The target was a PTS EIIA type-2 domain-containing protein from Akkermansia, possibly a single domain of it, and the binder was a nanobody (VHH).

Target sequence: MENQKPSEDPVADNLQIHVRTFQPSTTQAQALETLTDSMAEVLDDRQLRHIKNAVLLREETQTTYLDHGLAVPHGRTSALDSMQVTVGISPEGVLWPDDSRNAHLIVMLGVPAAMVTGYLTTMQKLLRWHKNAPLGPNGEWTGDEASLLASLQQALQ

Starting nanobody: QLQLVESGGGLVQAGGSLRLSCTASGFMSQAGWFRQGPGKEREFVASISWSGTSTYYADSVKGRFTISRDNAKNTLYLQMNSLKSEDTAVYYCATGPGDLTLSYWFIFYDYWGKGTRVTVSS

Predicted complex (target, then binder):
């Protein structure tokens, strides 16, 4: 039975990615708030409240720090109609307290609860991209915001 | 909100056995066990597909641990045999959408239990 793979849930299309660079001394809480607030361009206040809560609950359940300076905070909620991607660059690093490590790339995903295949595919592409990305020794992005955006758009389409 | 509750942890002598259970409030797709020892990072232990037909194990537990599931009871199991002091950890049950494609990466598991402590004395 193939019930866990929705037939109308293709890879993400028209994925819009917003990139920003954090100021020095940005905390994890500030980073998460800033990245969810960036979704206000396309989400109403109710949707924003739901995704903020989902992201915070997910992070408290289990860290989303992966490796080599990458964190992927995310939340799944029925309040969303499409996947949202917002990205933070931190040259100095944002401390992920539970891991005692700095995140230099923070890729946030807001995921519609019904989206399974698109979510998993996007995550797999992101992990594959990260393994080959032109990163510094601590996982720092070596280019600017525009080059990161272009690189991620190509990888996640 | 899917909830997961682990049980079966405790104190056991090296060489002994324990069976962990994880009861979910609903259906689990891919499911797995992770653990975190004192002062260590969380590590993958074992995972199992929705159907129960495919399993994956960390090298450190192969041949000693067996993951299984009972979908009628929404329950995941971990049979731990030949326990070593290195197996001392908090054991976490987890599930997430999809299949076993990248099942050893904890990032793909969006629902987690609070853990059950296993202490293996030498």
């Amino acid at each position: 039975m193939e019930n866990q793979k929705p037939s109308e849930d293709p890879v993400a299309d028209n994925l819009q990615i917003h990139v920003r660079t954090f100021q020095p001394s940005t905390t994890q809480a500030q980073a998460l708030e800033t990245l969810t607030d960036s979704m206000a361009e396309v989400l109403d206040d109710r949707q924003l409240r739901h995704i903020k809560n989902a992201v915070l609950l997910r992070e408290e359940t289990q860290t989303t720090y992966l490796d080599h300076g990458l964190a992927v905070p995310h939340g799944r909620t029925s309040a969303l109609d499409s996947m949202q991607v917002t990205v933070g660059i931190s040259p100095e690093g944002v401390l992920w307290p539970d891991d005692s490590r700095n995140a230099h790339l923070i890729v946030m995903l807001g995921v519609p609860a019904a989206m399974v295949t698109g979510y998993l595919t996007t995550m797999q592409k992101l992990l594959r991209w990260h393994k080959n990305a032109p990163l510094g020794p601590n996982g720092e992005w070596t280019g600017d915001e525009a080059s990161l955006l272009a690189s991620l758009q190509q990888a996640l389409q | 909100q899917l909830q997961l509750v682990e049980s079966g942890g405790g104190l056991v002598q090296a060489g002994g056995s324990l069976r962990l259970s994880c009861t979910a409030s609903g259906f689990m797709s891919q499911a797995g066990w992770f653990r975190q020892g004192p002062g260590k990072e969380r590590e993958f232990v074992a995972s199992i597909s929705w159907s129960g037909t495919s399993t994956y194990y960390a090298d450190s537990v192969k041949g000693r641990f067996t993951i299984s599931r009972d979908n009628a009871k929404n329950t995941l199991y971990l049979q731990m045999n030949s326990l070593k002091s290195e197996d001392t950890a908090v054991y976490y049950c987890a599930t997430g959408p999809g299949d076993l494609t990248l099942s050893y990466w904890f990032i793909f598991y969006d629902y987690w239990g609070k853990g059950t402590r296993v202490t293996v004395s030498s």

The site on the target included a largely hydrophobic helical face (Val116, Tyr119, Leu120, Met123, Gln124 and Leu127), another helical stretch bearing Arg58, the loop from Gln62 to Leu66, and the strand residues His74, Arg76 and Arg101. Numbering is sequential along each chain and follows no antibody scheme.

All structures and binding effects described here were computed, and none was measured. Each candidate carried one swap in the nanobody, made on the best design so far and compared with it.

## Candidate 1: p.Asp110Lys

According to the calculations, p.Asp110Lys appeared to compromise binding. The swap reversed a charge near the end of CDR3, the nanobody's third binding loop. Neither the starting design nor the variant could be placed reliably on the target, so no contacts explained the loss. Asp110 stayed.

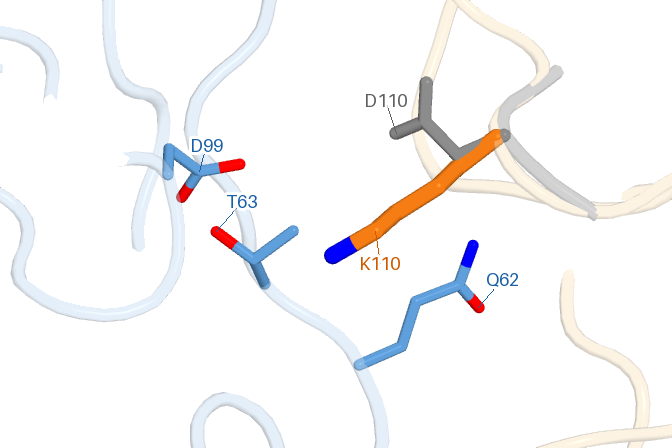
The p.Asp110Lys swap, with the old binder laid onto the new pose, the old side chain in gray, the new one in orange, and target Gln62, Thr63 and Asp99 in blue. In every panel, a dashed line is a polar contact in that particular model; only those that persist from model to model count as bonds in the text.

## Candidate 2: p.Gly98Lys

In the p.Gly98Lys variant, predicted binding was weaker than in the starting design. A long, positively charged side chain entered CDR3 where there had been none. The binding geometry was uncertain both before and after, leaving the cause open, and the swap was dropped.

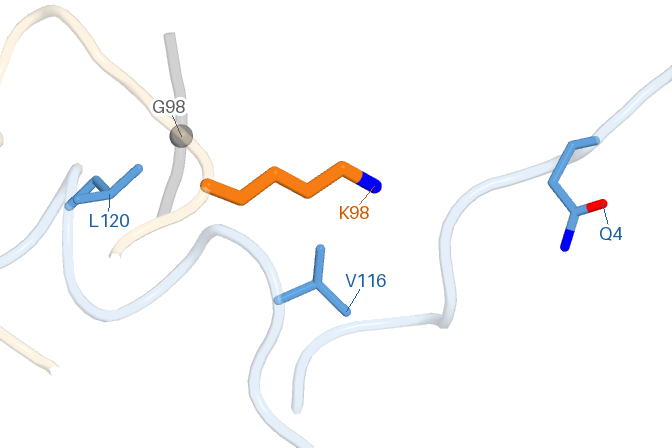
The p.Gly98Lys swap, shown with target Gln4, Val116 and Leu120.

## Candidate 3: p.Leu100Thr

What p.Leu100Thr did, in the model, was boost binding greatly. With leucine at this CDR3 position, the nanobody had no dependable placement. With threonine it took up a defined one, in which Thr100 formed a hydrogen bond to target Gln124. A smaller, polar residue may have suited this part of the helix better, although that bond need not account for the whole gain. This candidate became the best design so far.

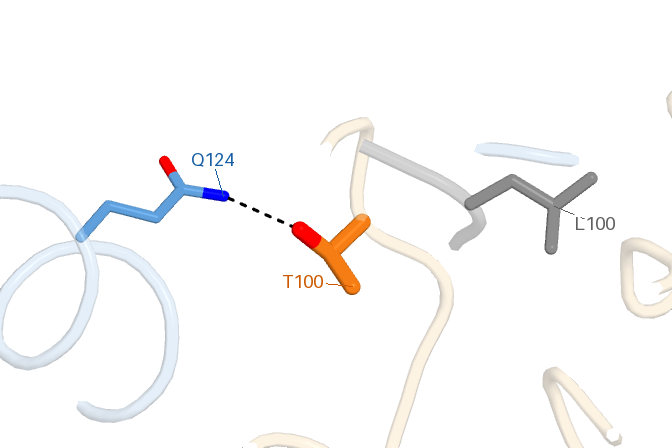
The p.Leu100Thr swap, shown with target Gln124.

## Candidate 4: p.Gly98Lys

The p.Gly98Lys variant, now built with Thr100 present, was predicted to associate with the target far less readily than the best design so far. Binder Gly98 had just grazed target Val116 and Leu120, and with lysine the nanobody lost its defined placement. The loop probably passed too close to the helix to fit a long side chain. Gly98 was kept.

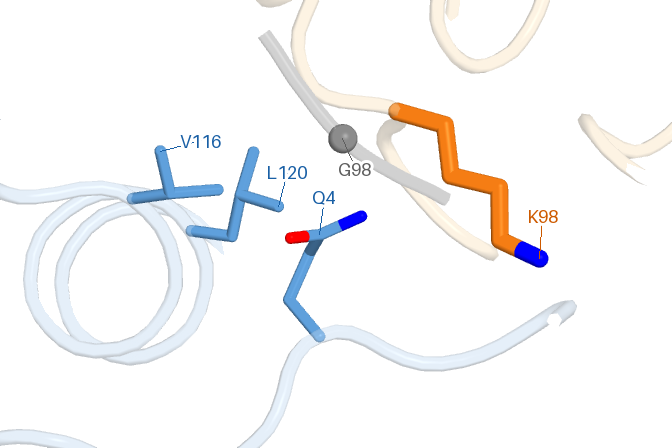
The p.Gly98Lys variant laid onto the earlier design's pose, with target Gln4, Val116 and Leu120.

## Candidate 5: p.Trp105Ile

With p.Trp105Ile made, recognition of the target was expected to improve. Both the old tryptophan and the new isoleucine in CDR3 rested against target Leu127, so the partner was unchanged. A compact aliphatic side chain may simply have fitted that leucine better than a broad indole ring. Ile105 was carried forward alongside Thr100.

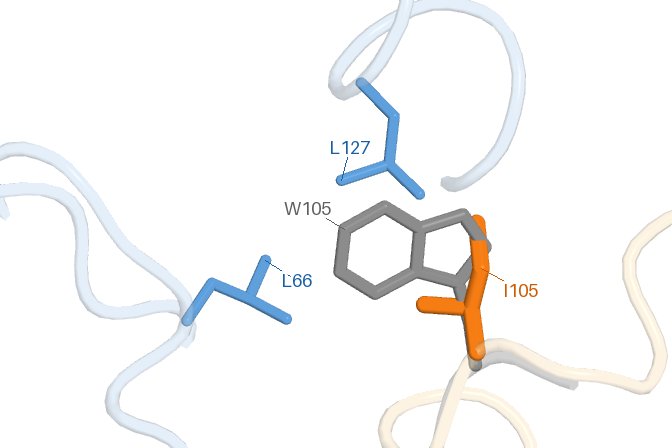
The p.Trp105Ile swap, shown with target Leu66 and Leu127.

## Candidate 6: p.Ile107Tyr

By the calculations, p.Ile107Tyr appeared to compromise binding severely. Binder Ile107 had nestled among target Thr64, Leu66, His74 and Met123, where loop, strand and helix met. The tyrosine variant gave no trustworthy arrangement of the complex. Its longer ring and polar hydroxyl were probably more than that recess could accept, and Ile107 stayed.

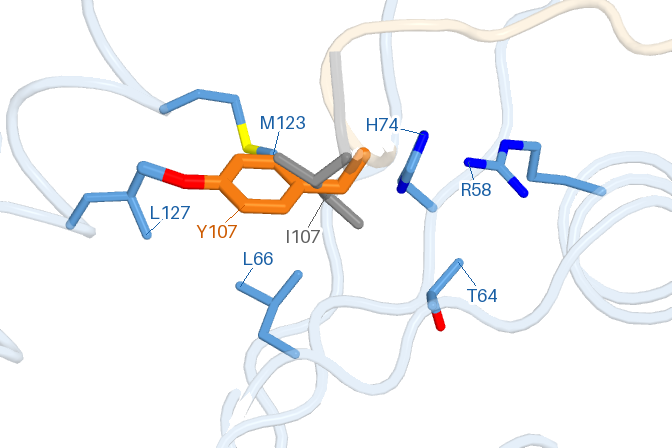
The p.Ile107Tyr swap, shown with target Arg58, Thr64, Leu66, His74, Met123 and Leu127.

## Candidate 7: p.Tyr109Asn

In the p.Tyr109Asn variant, the modelled hold on the target was far weaker than in the best design so far. Binder Tyr109 had made a backbone hydrogen bond to target Arg58, whereas the variant could not be positioned with any certainty. Asparagine has the same backbone, so that bond alone did not explain the loss. The aromatic ring may have supported the shape of CDR3. Tyr109 was retained.

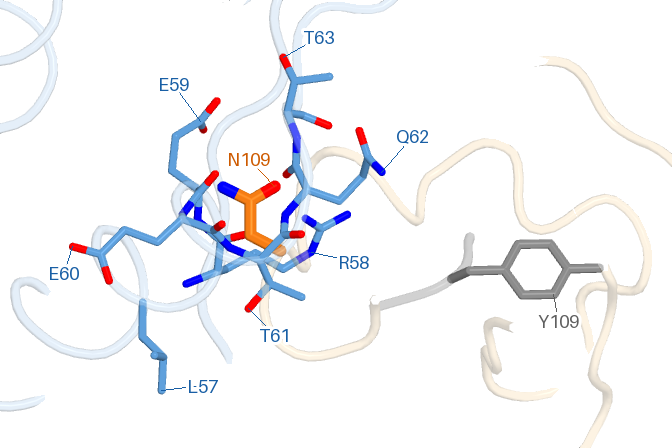
The p.Tyr109Asn variant laid onto the earlier design's pose, with target residues Leu57 through Thr63.

## Candidate 8: p.Trp50Ser

What p.Trp50Ser did, essentially, was strengthen predicted binding. The position lay in CDR2, the second binding loop, and neither tryptophan nor serine kept up a contact with the target. The contacts therefore offered no explanation, and any benefit of removing the bulky ring was presumably indirect. Ser50 joined Thr100 and Ile105 in the best design so far.

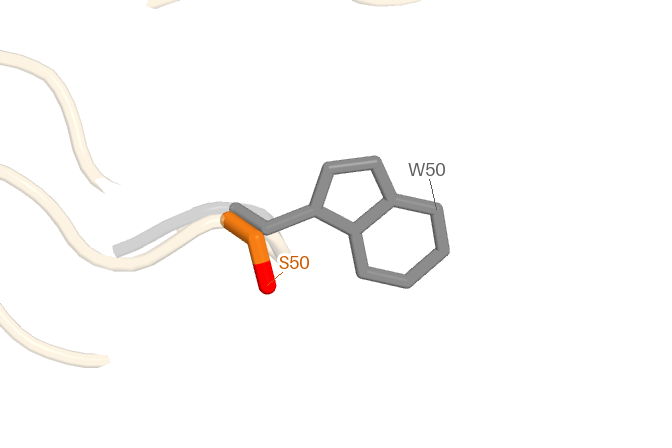
The p.Trp50Ser swap, with no target residue near enough to be drawn.

## Candidate 9: p.Gly98Arg

The p.Gly98Arg variant was computed to associate far less readily than the best design so far. Glycine had lightly brushed target Val116 and Leu120, and arginine left the nanobody without a reliable binding geometry. As with lysine, a large, charged side chain seemed ill suited to a close approach to these hydrophobic residues. The swap was set aside.

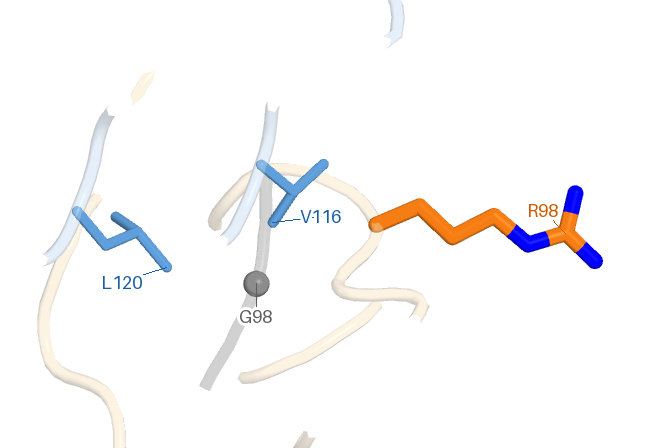
The p.Gly98Arg variant laid onto the earlier design's pose, with target Val116 and Leu120.

## Candidate 10: p.Ile105Val

With p.Ile105Val in place, recognition of the target was expected to continue about unaltered. Isoleucine had packed against target Leu127, while valine, one carbon smaller, only skimmed target Leu66 and Leu127. The position seemed to accept either branched aliphatic residue without needing tight packing. With no clear gain, Ile105 remained.

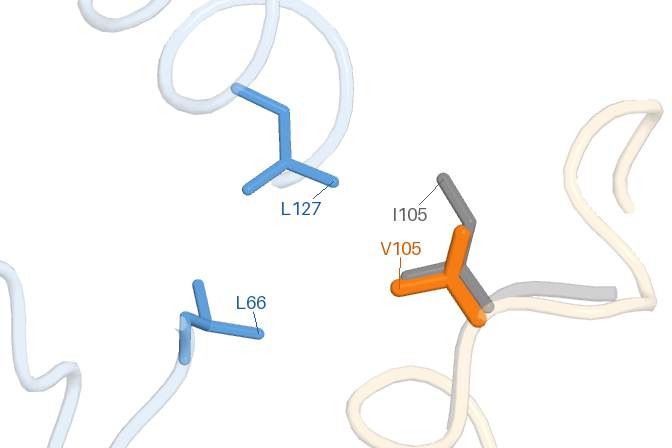
The p.Ile105Val swap, shown with target Leu66 and Leu127.

## Candidate 11: p.Gly98Ile

In the calculations, p.Gly98Ile appeared to impair binding greatly. Isoleucine packed against target Val116 and Leu120, which glycine had scarcely reached, so the added hydrophobic contact did not account for the result. Charge could not be the common problem across lysine, arginine and isoleucine. More likely, the loop needed glycine's small size or its backbone freedom. Gly98 was kept.

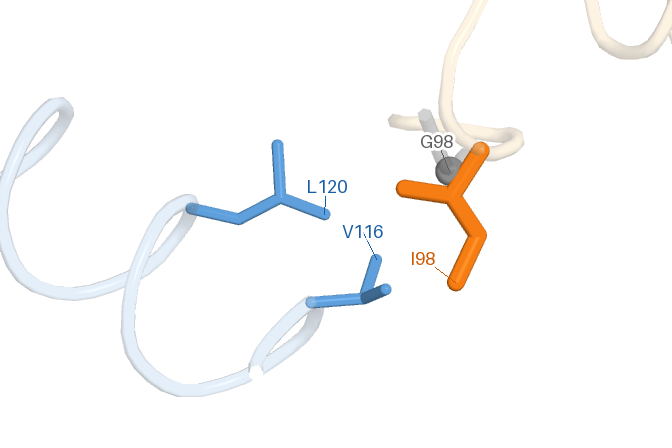
The p.Gly98Ile swap, shown with target Val116 and Leu120.

## Candidate 12: p.Phe108Leu

In the p.Phe108Leu variant, predicted binding was weaker than in the best design so far. Binder Phe108 had lain across target Met123, Gln124 and Leu127, but leucine reached only Met123. The neighbouring binder residue, Ile107, also lost its packing with target His74 and gained contact with target Val72. Leucine was apparently too small to cover the helix as the ring had, and Phe108 stayed.

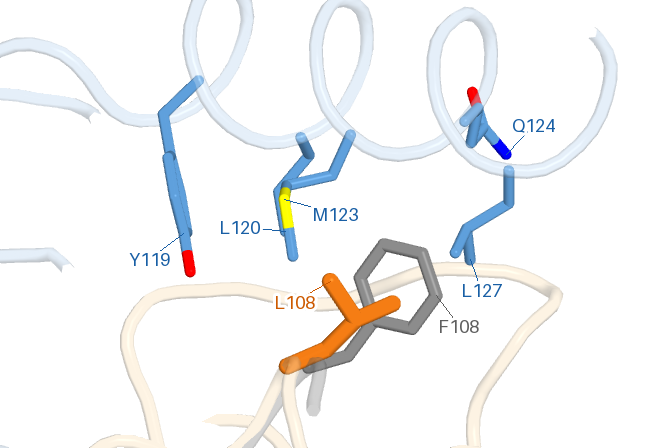
The p.Phe108Leu swap, shown with target Tyr119, Leu120, Met123, Gln124 and Leu127.

## Candidate 13: p.Tyr111Trp

What p.Tyr111Trp did, basically, was leave modelled binding as it was. At this position at the end of CDR3, both tyrosine and tryptophan made only glancing contact with target Arg76. The larger ring found no new partner, which suggested a peripheral role. Tyr111 was retained.

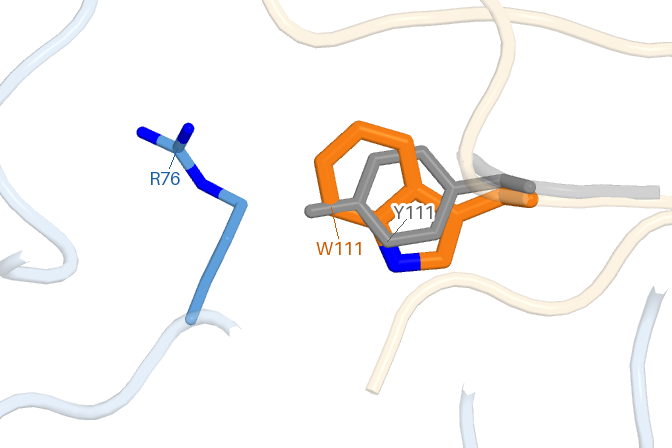
The p.Tyr111Trp swap, shown with target Arg76.

## Candidate 14: p.Tyr109Glu

The p.Tyr109Glu variant was predicted to engage the target far less readily than the best design so far. Tyrosine had made a backbone hydrogen bond to target Arg58. Although glutamate can pair with arginine, no credible placement of the variant emerged. Together with the asparagine result, this suggested that the tyrosine side chain provided support that smaller polar residues could not. The swap was dropped.

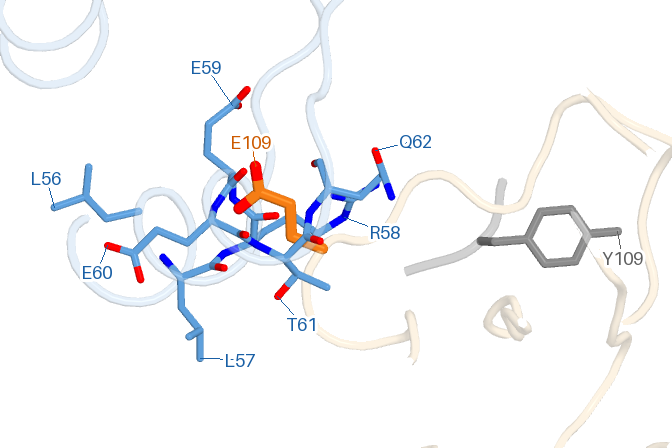
The p.Tyr109Glu variant laid onto the earlier design's pose, with target residues Leu56 through Gln62.

## Candidate 15: p.Phe108Tyr

Once p.Phe108Tyr was made, recognition of the target was expected to deteriorate sharply. Tyrosine kept phenylalanine's contacts with target Met123 and Leu127 but traded Gln124 for Leu120. The only chemical difference was a hydroxyl, which may have shifted the ring or been costly to bury against a hydrophobic surface. Phe108 was kept.

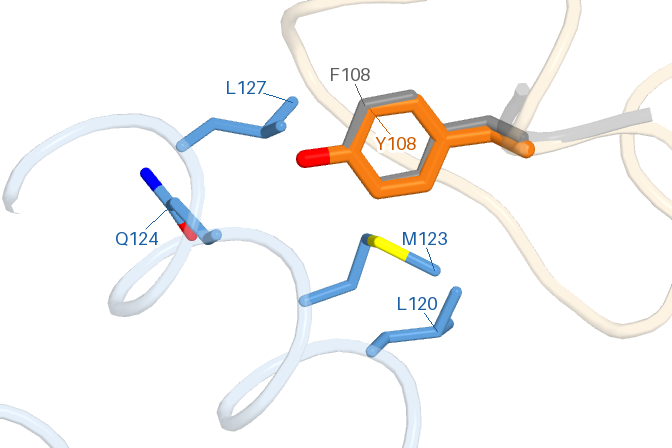
The p.Phe108Tyr swap, shown with target Leu120, Met123, Gln124 and Leu127.

## The final design

The best design overall was candidate 8, which carried p.Trp50Ser/p.Leu100Thr/p.Trp105Ile. It was predicted to bind far better than the starting nanobody, and its interface was modelled with confidence.

Final nanobody: QLQLVESGGGLVQAGGSLRLSCTASGFMSQAGWFRQGPGKEREFVASISSSGTSTYYADSVKGRFTISRDNAKNTLYLQMNSLKSEDTAVYYCATGPGDTTLSYIFIFYDYWGKGTRVTVSS

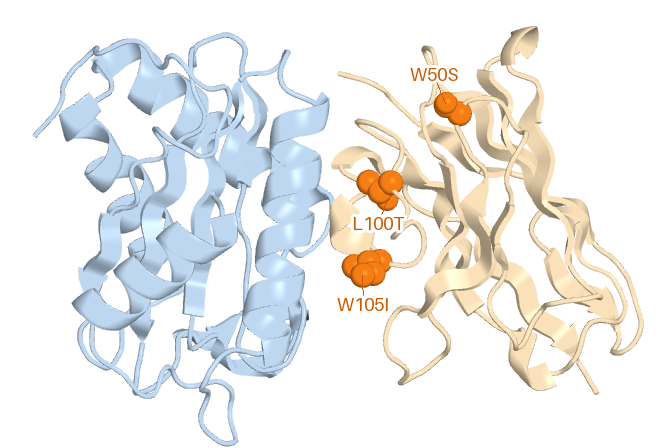
The whole final complex, with the target in pale blue, the binder in pale orange and the side chains changed by p.Trp50Ser/p.Leu100Thr/p.Trp105Ile as orange spheres.

## What the target wanted from a binder

The predictions favored a hydrophobic CDR3 core with closely matched shapes. Binder Ile107 sat among target Thr64, Leu66, His74 and Met123, while binder Phe108 covered target Met123, Gln124 and Leu127. Around them, binder Pro97 met target Arg76, Tyr119 and Leu120, binder Leu102 met target Gln124, and binder Phe106 met target Thr63 and Leu66.

Polar contacts flanked that core. Binder Asp110 formed a salt bridge with target Arg58 and a hydrogen bond to target His74, and binder Tyr109 kept its backbone bond to the same arginine. From the nanobody framework, Glu41 paired with target Arg101, Arg42 hydrogen-bonded to target Gln62, and Trp112 lay against target Thr61 and Gln62. These framework residues, like binder positions 97, 102 and 106, were never varied, so their importance was inferred from contacts alone.

Among the binder positions tested, the predictions favored glycine at 98, isoleucine at 107, phenylalanine at 108, tyrosine at 109 and aspartate at 110. They strongly preferred threonine to leucine at 100, although in the final model it packed against target Leu120 rather than bonding to Gln124. They also favored isoleucine or valine at 105 and serine over tryptophan at 50, while 111 accepted tyrosine or tryptophan. The changes they argued against were added bulk at 98, tyrosine at 107 or 108, leucine at 108, a smaller polar residue at 109 and a reversed charge at 110.